The binder covers a patch of a bacterial dienelactone hydrolase protein where helices rich in aspartate and glutamate lie beside several loops. Aromatic side chains, a methionine and a proline add nonpolar surface, and arginines supply some positive charge.

The target's sequence is: MATVILFHSVRGLRSLERGAAERLSAAGHTVVTPDLYEGRVAGSADAGFALRDEIGWRSLCKRAERAVADLPASAVLGGFSMGAAVAASLWAKRPEAAGVLFLHSIAEIPANARSDVPVEVHLADPDVYEPTDEVAAWSAAAGETPIALEVFTYPGAGHLYTDPTRPDFDAEAARLTWSRVEHFLAAL

The starting design, a helical minibinder of 64 residues, is: GEIKELIEKNRERVNAVPNPKRRAEEMAVLLRLEEESKKVPGDPESVKKAKQKIRKEMRLVFYE

This is the structural model for those sequences.
Amino acid sequence: MATVILFHSVRGLRSLERGAAERLSAAGHTVVTPDLYEGRVAGSADAGFALRDEIGWRSLCKRAERAVADLPASAVLGGFSMGAAVAASLWAKRPEAAGVLFLHSIAEIPANARSDVPVEVHLADPDVYEPTDEVAAWSAAAGETPIALEVFTYPGAGHLYTDPTRPDFDAEAARLTWSRVEHFLAAL
Amino acid sequence: GEIKELIEKNRERVNAVPNPKRRAEEMAVLLRLEEESKKVPGDPESVKKAKQKIRKEMRLVFYE
């Protein structure tokens, strides 16, 4: 039983994030999916980048801070692509997070990350947004911290392979991702 | 050196972006980072910090 906050991709809060929340709630977890775009959604990545830039990164992170403020200190920090970066922006101020979940993207690990904190990462391979050398450099930097890291890669899947509304959806990779996420959360 | 190599790898990534407007916006970020990198001292710690900054800023550009 965990409390989990999941931040949405650059496209806004859509059926992807809500479906994940429904799945994890059915497994017995308390799941929060903040709407950082305040009701707006994007139909394309480019429209999503425009919304993100209109709101501004600092403002998005402040919205995320408000969304997490009433959750337990132990709340799991997670997100989809852009949402992983948002979750990471909160991590330094929430060192008691029970775990960290990065979906579709790597993100910054703070210098004060708690020893042995569970961190799980799920990535498409190859992914134009997560080149192999960038993941390798990130993994080397993660090795300088005492986090308990596991990275899963899904060969042939597209960047947002968990999103059934997108052409890069991969049903088998998505099924395996959610099975692993449920196991991760159950073990906390 | 190491910074120039990282900049060139990111130039290849940006040049592969299919949407011309998005590609131009991402190239502008890279060009700024390249210009700033010319001021970085050659000592190993300064080079390490500069590389970390470049990786971080380019990642923010590429998030979907």

All structures and binding outcomes here are computed, so they are plausible estimates and not measurements. Each round alters the working design, meaning the best binder so far, and is judged against it.

Round 1. Which label fits L6R: beneficial, detrimental or neutral?

Prediction: Detrimental. Leu6, in the binder's first helix, only grazes the target's Glu134. Arginine could in principle pair with that acid, but the variant cannot be placed reliably on the target. So faint a contact does not explain the loss, and leucine stays.

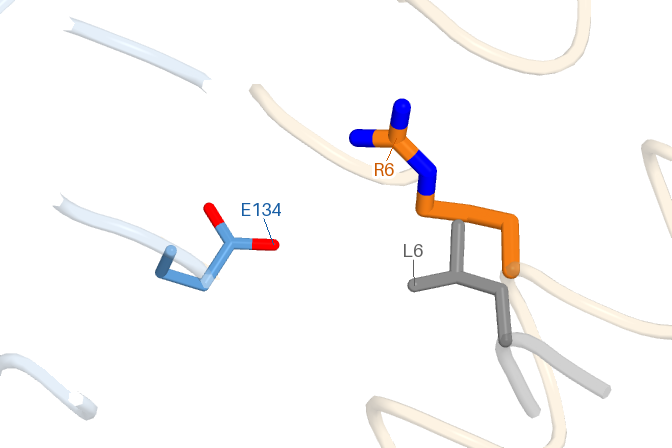
L6R is shown near the target's Glu134, with the old side chain gray, the new one orange and target residues blue. These views use one predicted model apiece and draw its polar contacts as dashes; some don't hold up in repeat predictions, and the text doesn't count them.

Round 2. Is R22H together with L60D deleterious to binding?

Prediction: Yes, deleterious. Arg22, in the binder's second helix, rests against the target's Phe49, close to the like charge of Arg52. Leu60, in its third helix, lies against the target's Trp57 and hydrogen-bonds to Arg52 through its backbone. The variant has no dependable binding position and is dropped. Aspartate seems a poor partner for tryptophan, but either change could be responsible.

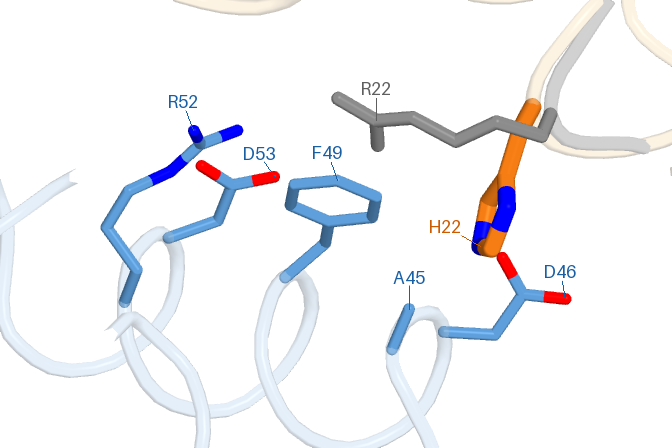
R22H is overlaid on the earlier design's pose, near the target's Phe49, Arg52 and Asp53.

Round 3. Is the variant with R22I and F62V an improvement over the working design?

Prediction: No, it's a step backward. The binder gives up Arg22, which meets the target's Phe49, and its own third-helix Phe62, which brushes the target's Tyr129. Both replacements are beta-branched and may suit helices less well, but their contacts are uncertain and their effects cannot be separated.

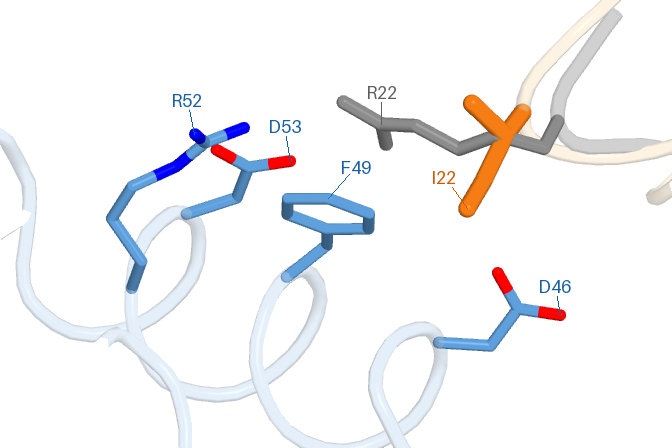
R22I is overlaid on the earlier design's pose, beside the target's Asp46, Phe49, Arg52 and Asp53.

Round 4. True or false: compared with the working design, Y63W changes binding very little?

Prediction: True. Tyr63, in the binder's tail, sits against the target's Met82, Ala85 and Ser105 and hydrogen-bonds to the backbone of Ile106. One large aromatic may serve about as well as another, although the tryptophan variant's placement is too uncertain to show how. Tyrosine stays.

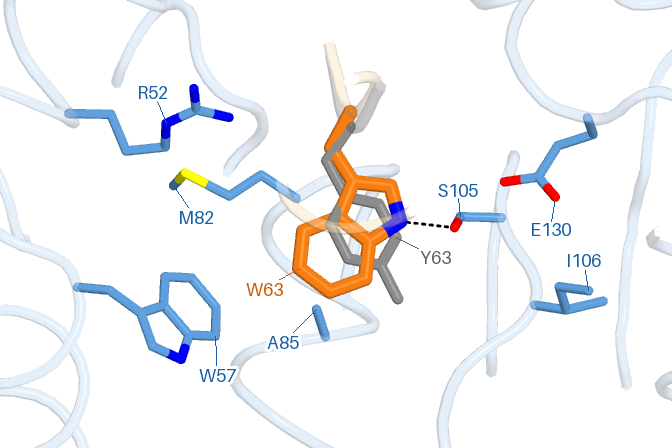
Y63W is shown among the target's Met82, Ala85, Ser105 and Ile106.

Round 5. What would you expect if R22L were applied to the binder?

Prediction: Expect weaker binding, likely. Leucine might seem able to cover the target's Phe49 while relieving repulsion from Arg52, yet no convincing complex emerges. This lone change suggests that the binder's Arg22, which is retained, offers more than nonpolar contact.

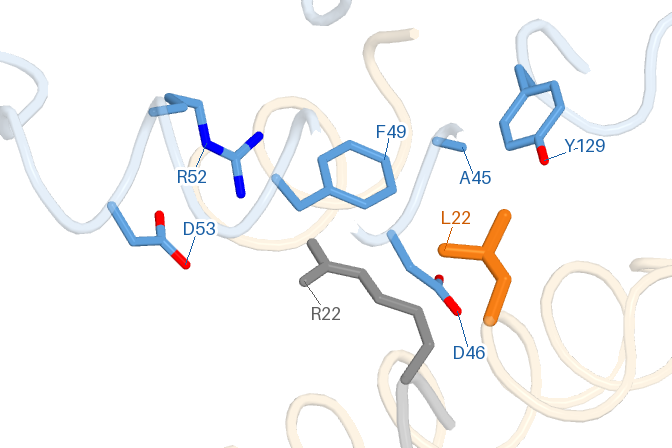
R22L is shown near the target's Asp46, Phe49, Arg52 and Asp53.

Round 6. Is E64A best labelled beneficial, detrimental or neutral?

Prediction: Beneficial. The binder's terminal Glu64 forms a salt bridge with the target's Arg11 and contacts Val10, Ala45, His159 and Leu160. Alanine keeps the backbone hydrogen bonds to the target's Val10 and Ser81 but settles against Phe49 and Tyr129. A small nonpolar group beside these rings apparently outweighs the lost salt bridge. E64A joins the working design.

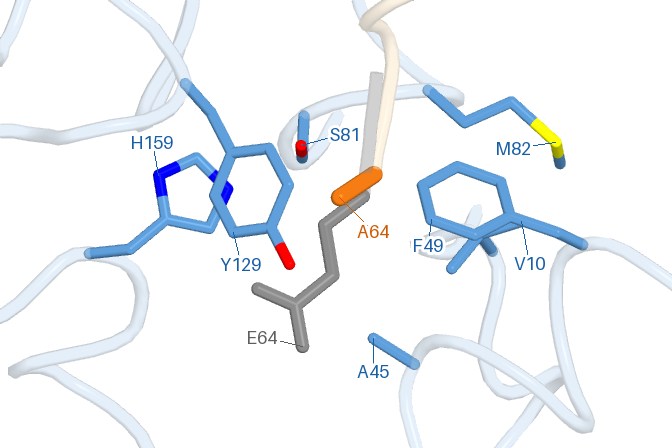
E64A is shown with the target's Val10, Phe49, Ser81 and Tyr129.

Round 7. With Ala64 now in the binder, is L6R deleterious?

Prediction: Yes, deleterious. The binder's Leu6 still makes only glancing contact with the target's Glu134, and arginine again leaves the complex uncertain. Leucine may support the binder's own fold, though the contacts cannot establish that. It remains.

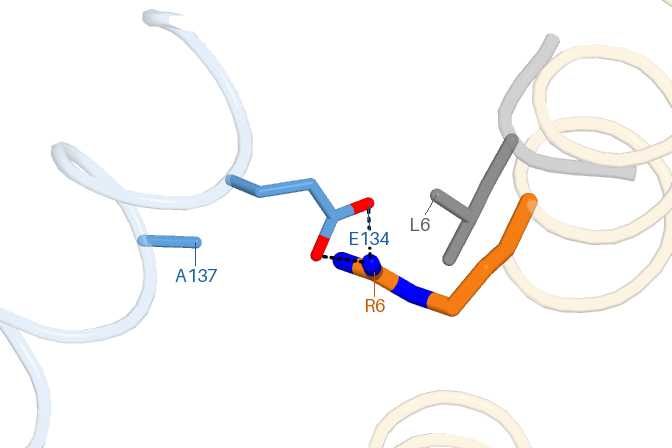
L6R is shown beside the target's Glu134 and Ala137.

Round 8. Does combining R55Y and L60K improve on the working design?

Prediction: No, it's a setback. In the binder's third helix, Arg55 lies against the target's Ala137 and pairs with Glu134, while the binder's Leu60 covers the target's Trp57. Tyrosine removes a matching charge, and lysine puts a charge at a nonpolar contact. Either could hurt, and no trustworthy arrangement is available to inspect.

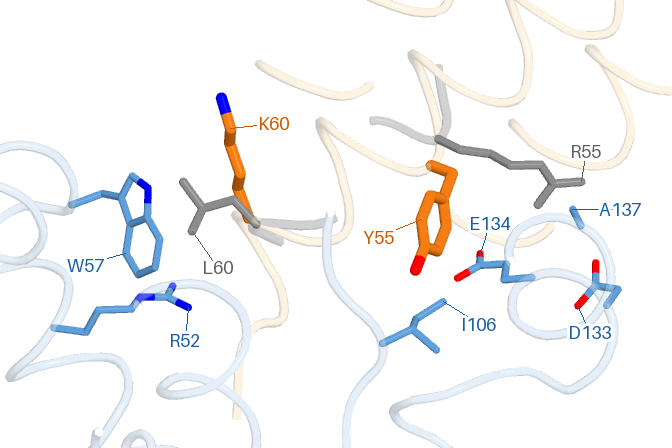
R55Y and L60K are shown with the target's Arg52, Trp57, Glu134 and Ala137.

Round 9. True or false: Y63A makes little difference to the working design's binding?

Prediction: False; binding improves greatly. Alanine surrenders the ring's contacts with the target's Met82, Ala85 and Ser105 but preserves a backbone hydrogen bond to Arg52. The binder's Arg13 and Asn19 gain hydrogen bonds to the target's Tyr129 backbone and Asp46, respectively, while the binder's Arg59 loses polar links to the target's Ser105, Ile106 and Glu130. Removing bulk may let the whole binder seat better. Y63A is carried forward.

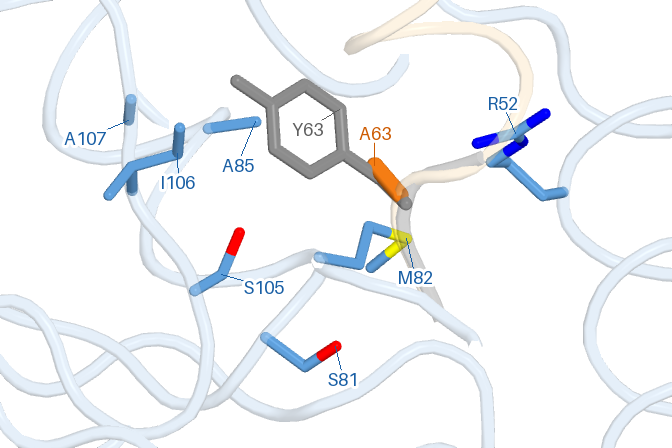
Y63A is shown among the target's Arg52, Met82, Ala85 and Ser105.

Round 10. What would you expect from applying V61L and F62R together?

Prediction: Expect stronger binding, probably. In the binder's third helix, position 61 keeps its backbone hydrogen bond to the target's Arg52. Where the binder's Phe62 only skims the target's Phe49 and Tyr129, arginine hydrogen-bonds to the Tyr129 backbone and leans on Pro131. The binder's Arg13 trades its own bond to that backbone for salt bridges with the target's Asp133 and Glu134. Better charge matching may explain the gain, but neither change is isolated here. Both are kept.

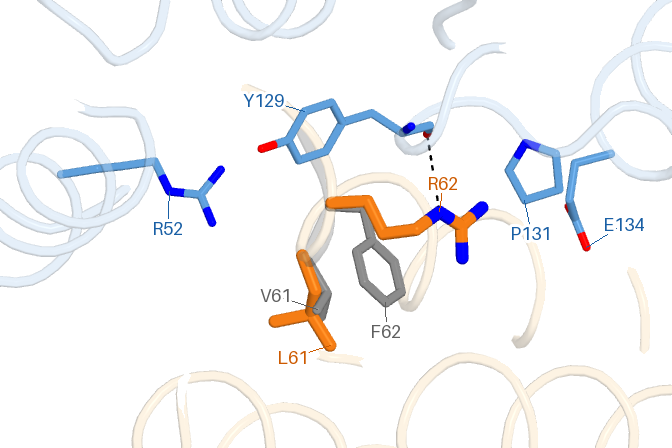
V61L and F62R are shown with the target's Arg52, Tyr129, Pro131 and Glu134.

Round 11. Would you call L61I beneficial, detrimental or neutral?

Prediction: Neutral. The binder's Leu61 bonds to the target's Arg52 through its backbone, whereas isoleucine only brushes Arg52 and Phe49. The position seems to tolerate a similar nonpolar side chain even without that bond. Leucine stays.

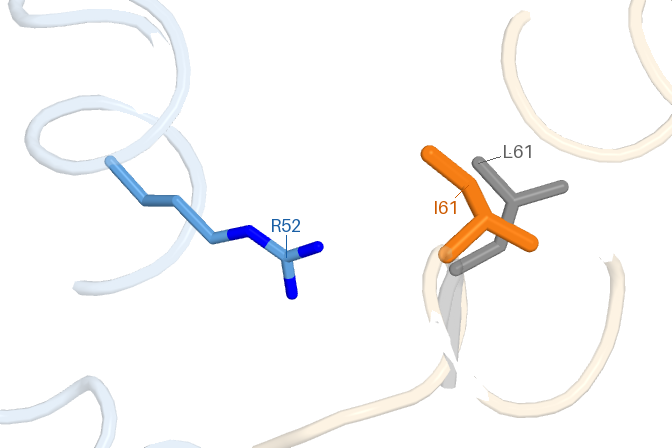
L61I is shown beside the target's Arg52.

Round 12. Is R22D deleterious to binding of the target?

Prediction: Yes, severely. In the working design, Arg22 lies on the target's Phe49 and forms a salt bridge with Asp53. Aspartate loses both and brings negative charge near the target's Asp46. That mismatch probably outweighs a new salt bridge from the binder's Arg62 to the target's Glu134. The change is rejected.

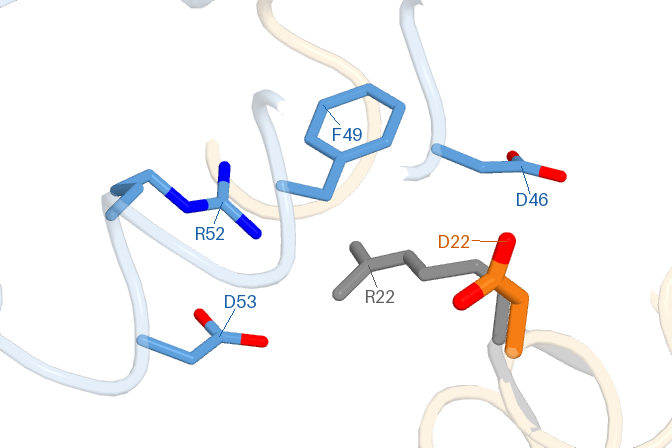
R22D is shown among the target's Asp46, Phe49, Arg52 and Asp53.

Round 13. Is the N10H variant an improvement over the working design?

Prediction: No, it's on par. Asn10, in the binder's first helix, scarcely reaches the target's Glu134. Histidine hydrogen-bonds to it, but the binder's Arg62 loses its packing against the target's Pro131. Gain and loss may cancel, and asparagine remains.

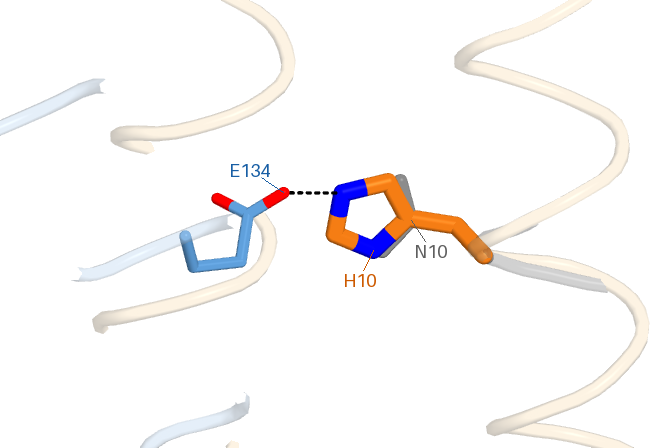
N10H is shown beside the target's Glu134.

Round 14. True or false: R13Y with R22M leaves binding nearly unchanged?

Prediction: False; binding deteriorates. Tyrosine, in the binder's first helix, still contacts the target's Pro131, and methionine still covers Phe49, but the salt bridges to the target's Asp133, Glu134 and Asp53 from these positions disappear. The binder's Arg62 and Ala63 also lose hydrogen bonds. Packing alone seems not to replace charge pairing, though each change's share is unknown. Neither is kept.

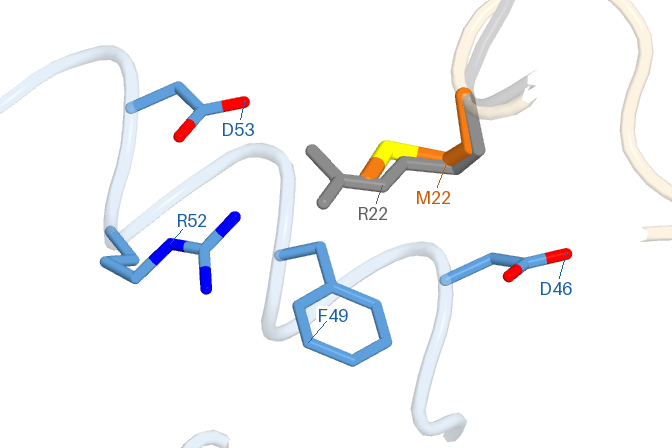
R22M is overlaid on the earlier design's pose, near the target's Phe49, Arg52 and Asp53.

Round 15. What would you expect if the binder carried R13T?

Prediction: Expect weaker binding, likely. Short, neutral threonine hardly reaches the target's Pro131 and forms no salt bridges with Asp133 or Glu134. The binder's Arg62 also loses its bond to the target's Tyr129 backbone. Reach and charge both appear useful here, and arginine stays.

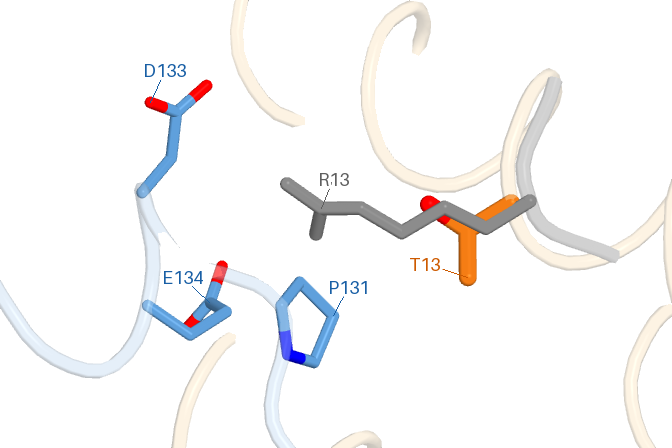
R13T is shown with the target's Pro131, Asp133 and Glu134.

Round 16. Which describes A63V: beneficial, detrimental or neutral?

Prediction: Detrimental. Valine keeps the tail's backbone hydrogen bond to the target's Arg52 and adds contact with Met82. Tyrosine also touches that methionine and also trails alanine, suggesting that bulk here costs more than the extra contact returns. Alanine is retained.

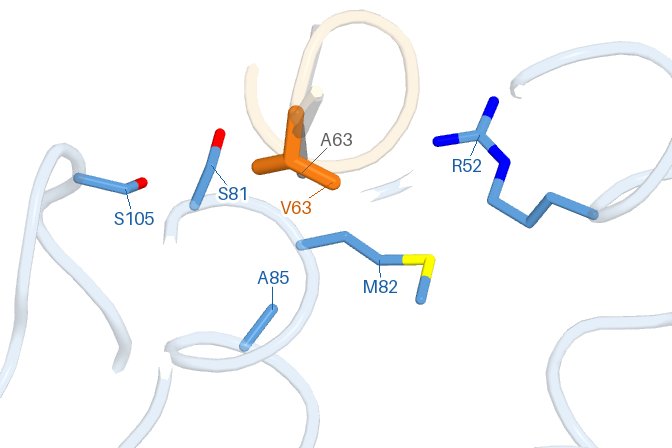
A63V is shown near the target's Arg52, Met82 and Ala85.

Round 17. Is the pairing of K9S and R62F deleterious to binding?

Prediction: Yes, deleterious. Lys9, in the binder's first helix, has a salt bridge to the target's Asp133 that serine cannot make. Phenylalanine gives up arginine's hold on the target's Tyr129 backbone and Pro131, and the binder's Arg13 loses its salt bridges too. The grip on this acidic region appears to loosen, though neither change can be blamed alone. Both are discarded.

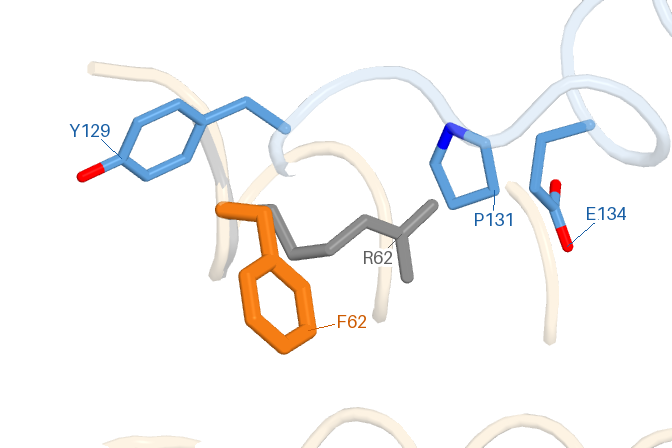
R62F is shown with the target's Tyr129, Pro131 and Glu134.

The best design overall comes from round 10. It carries V61L, F62R, Y63A and E64A, has a confidently modelled interface, and is predicted to bind far better than the start.

Its sequence is: GEIKELIEKNRERVNAVPNPKRRAEEMAVLLRLEEESKKVPGDPESVKKAKQKIRKEMRLLRAA

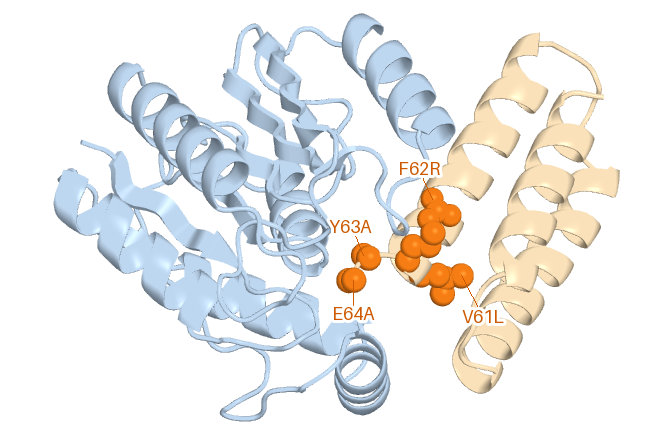
The whole final complex is shown with the target pale blue, the binder pale orange and the side chains that differ from the start as orange spheres.

The predictions favor long, positive side chains facing this target's acids. On the binder, Lys9 and Arg13 meet the target's Asp133, while the binder's Arg13 and Arg55 meet the target's Glu134. The binder's Arg22, Lys48 and Arg59 pair with the target's Asp53, Glu144 and Glu108, respectively. Arginine at binder positions 13 and 22 has the clearest support, since lone replacements weaken predicted binding.

Near the binder's end, the predictions favor leucine at 60 against the target's Trp57 and arginine at 62 beside the target's Tyr129 and Pro131, although both are varied only in pairs. Binder position 61 accepts leucine or isoleucine. Positions 63 and 64 do best with alanine, leaving the backbone to hydrogen-bond with the target's Arg52, Val10 and Ser81.

The choices to avoid in the binder, by these predictions, are arginine at 6, uncharged replacements at 13 or 22, bulk at 63, glutamate at 64 and, above all, aspartate at 22.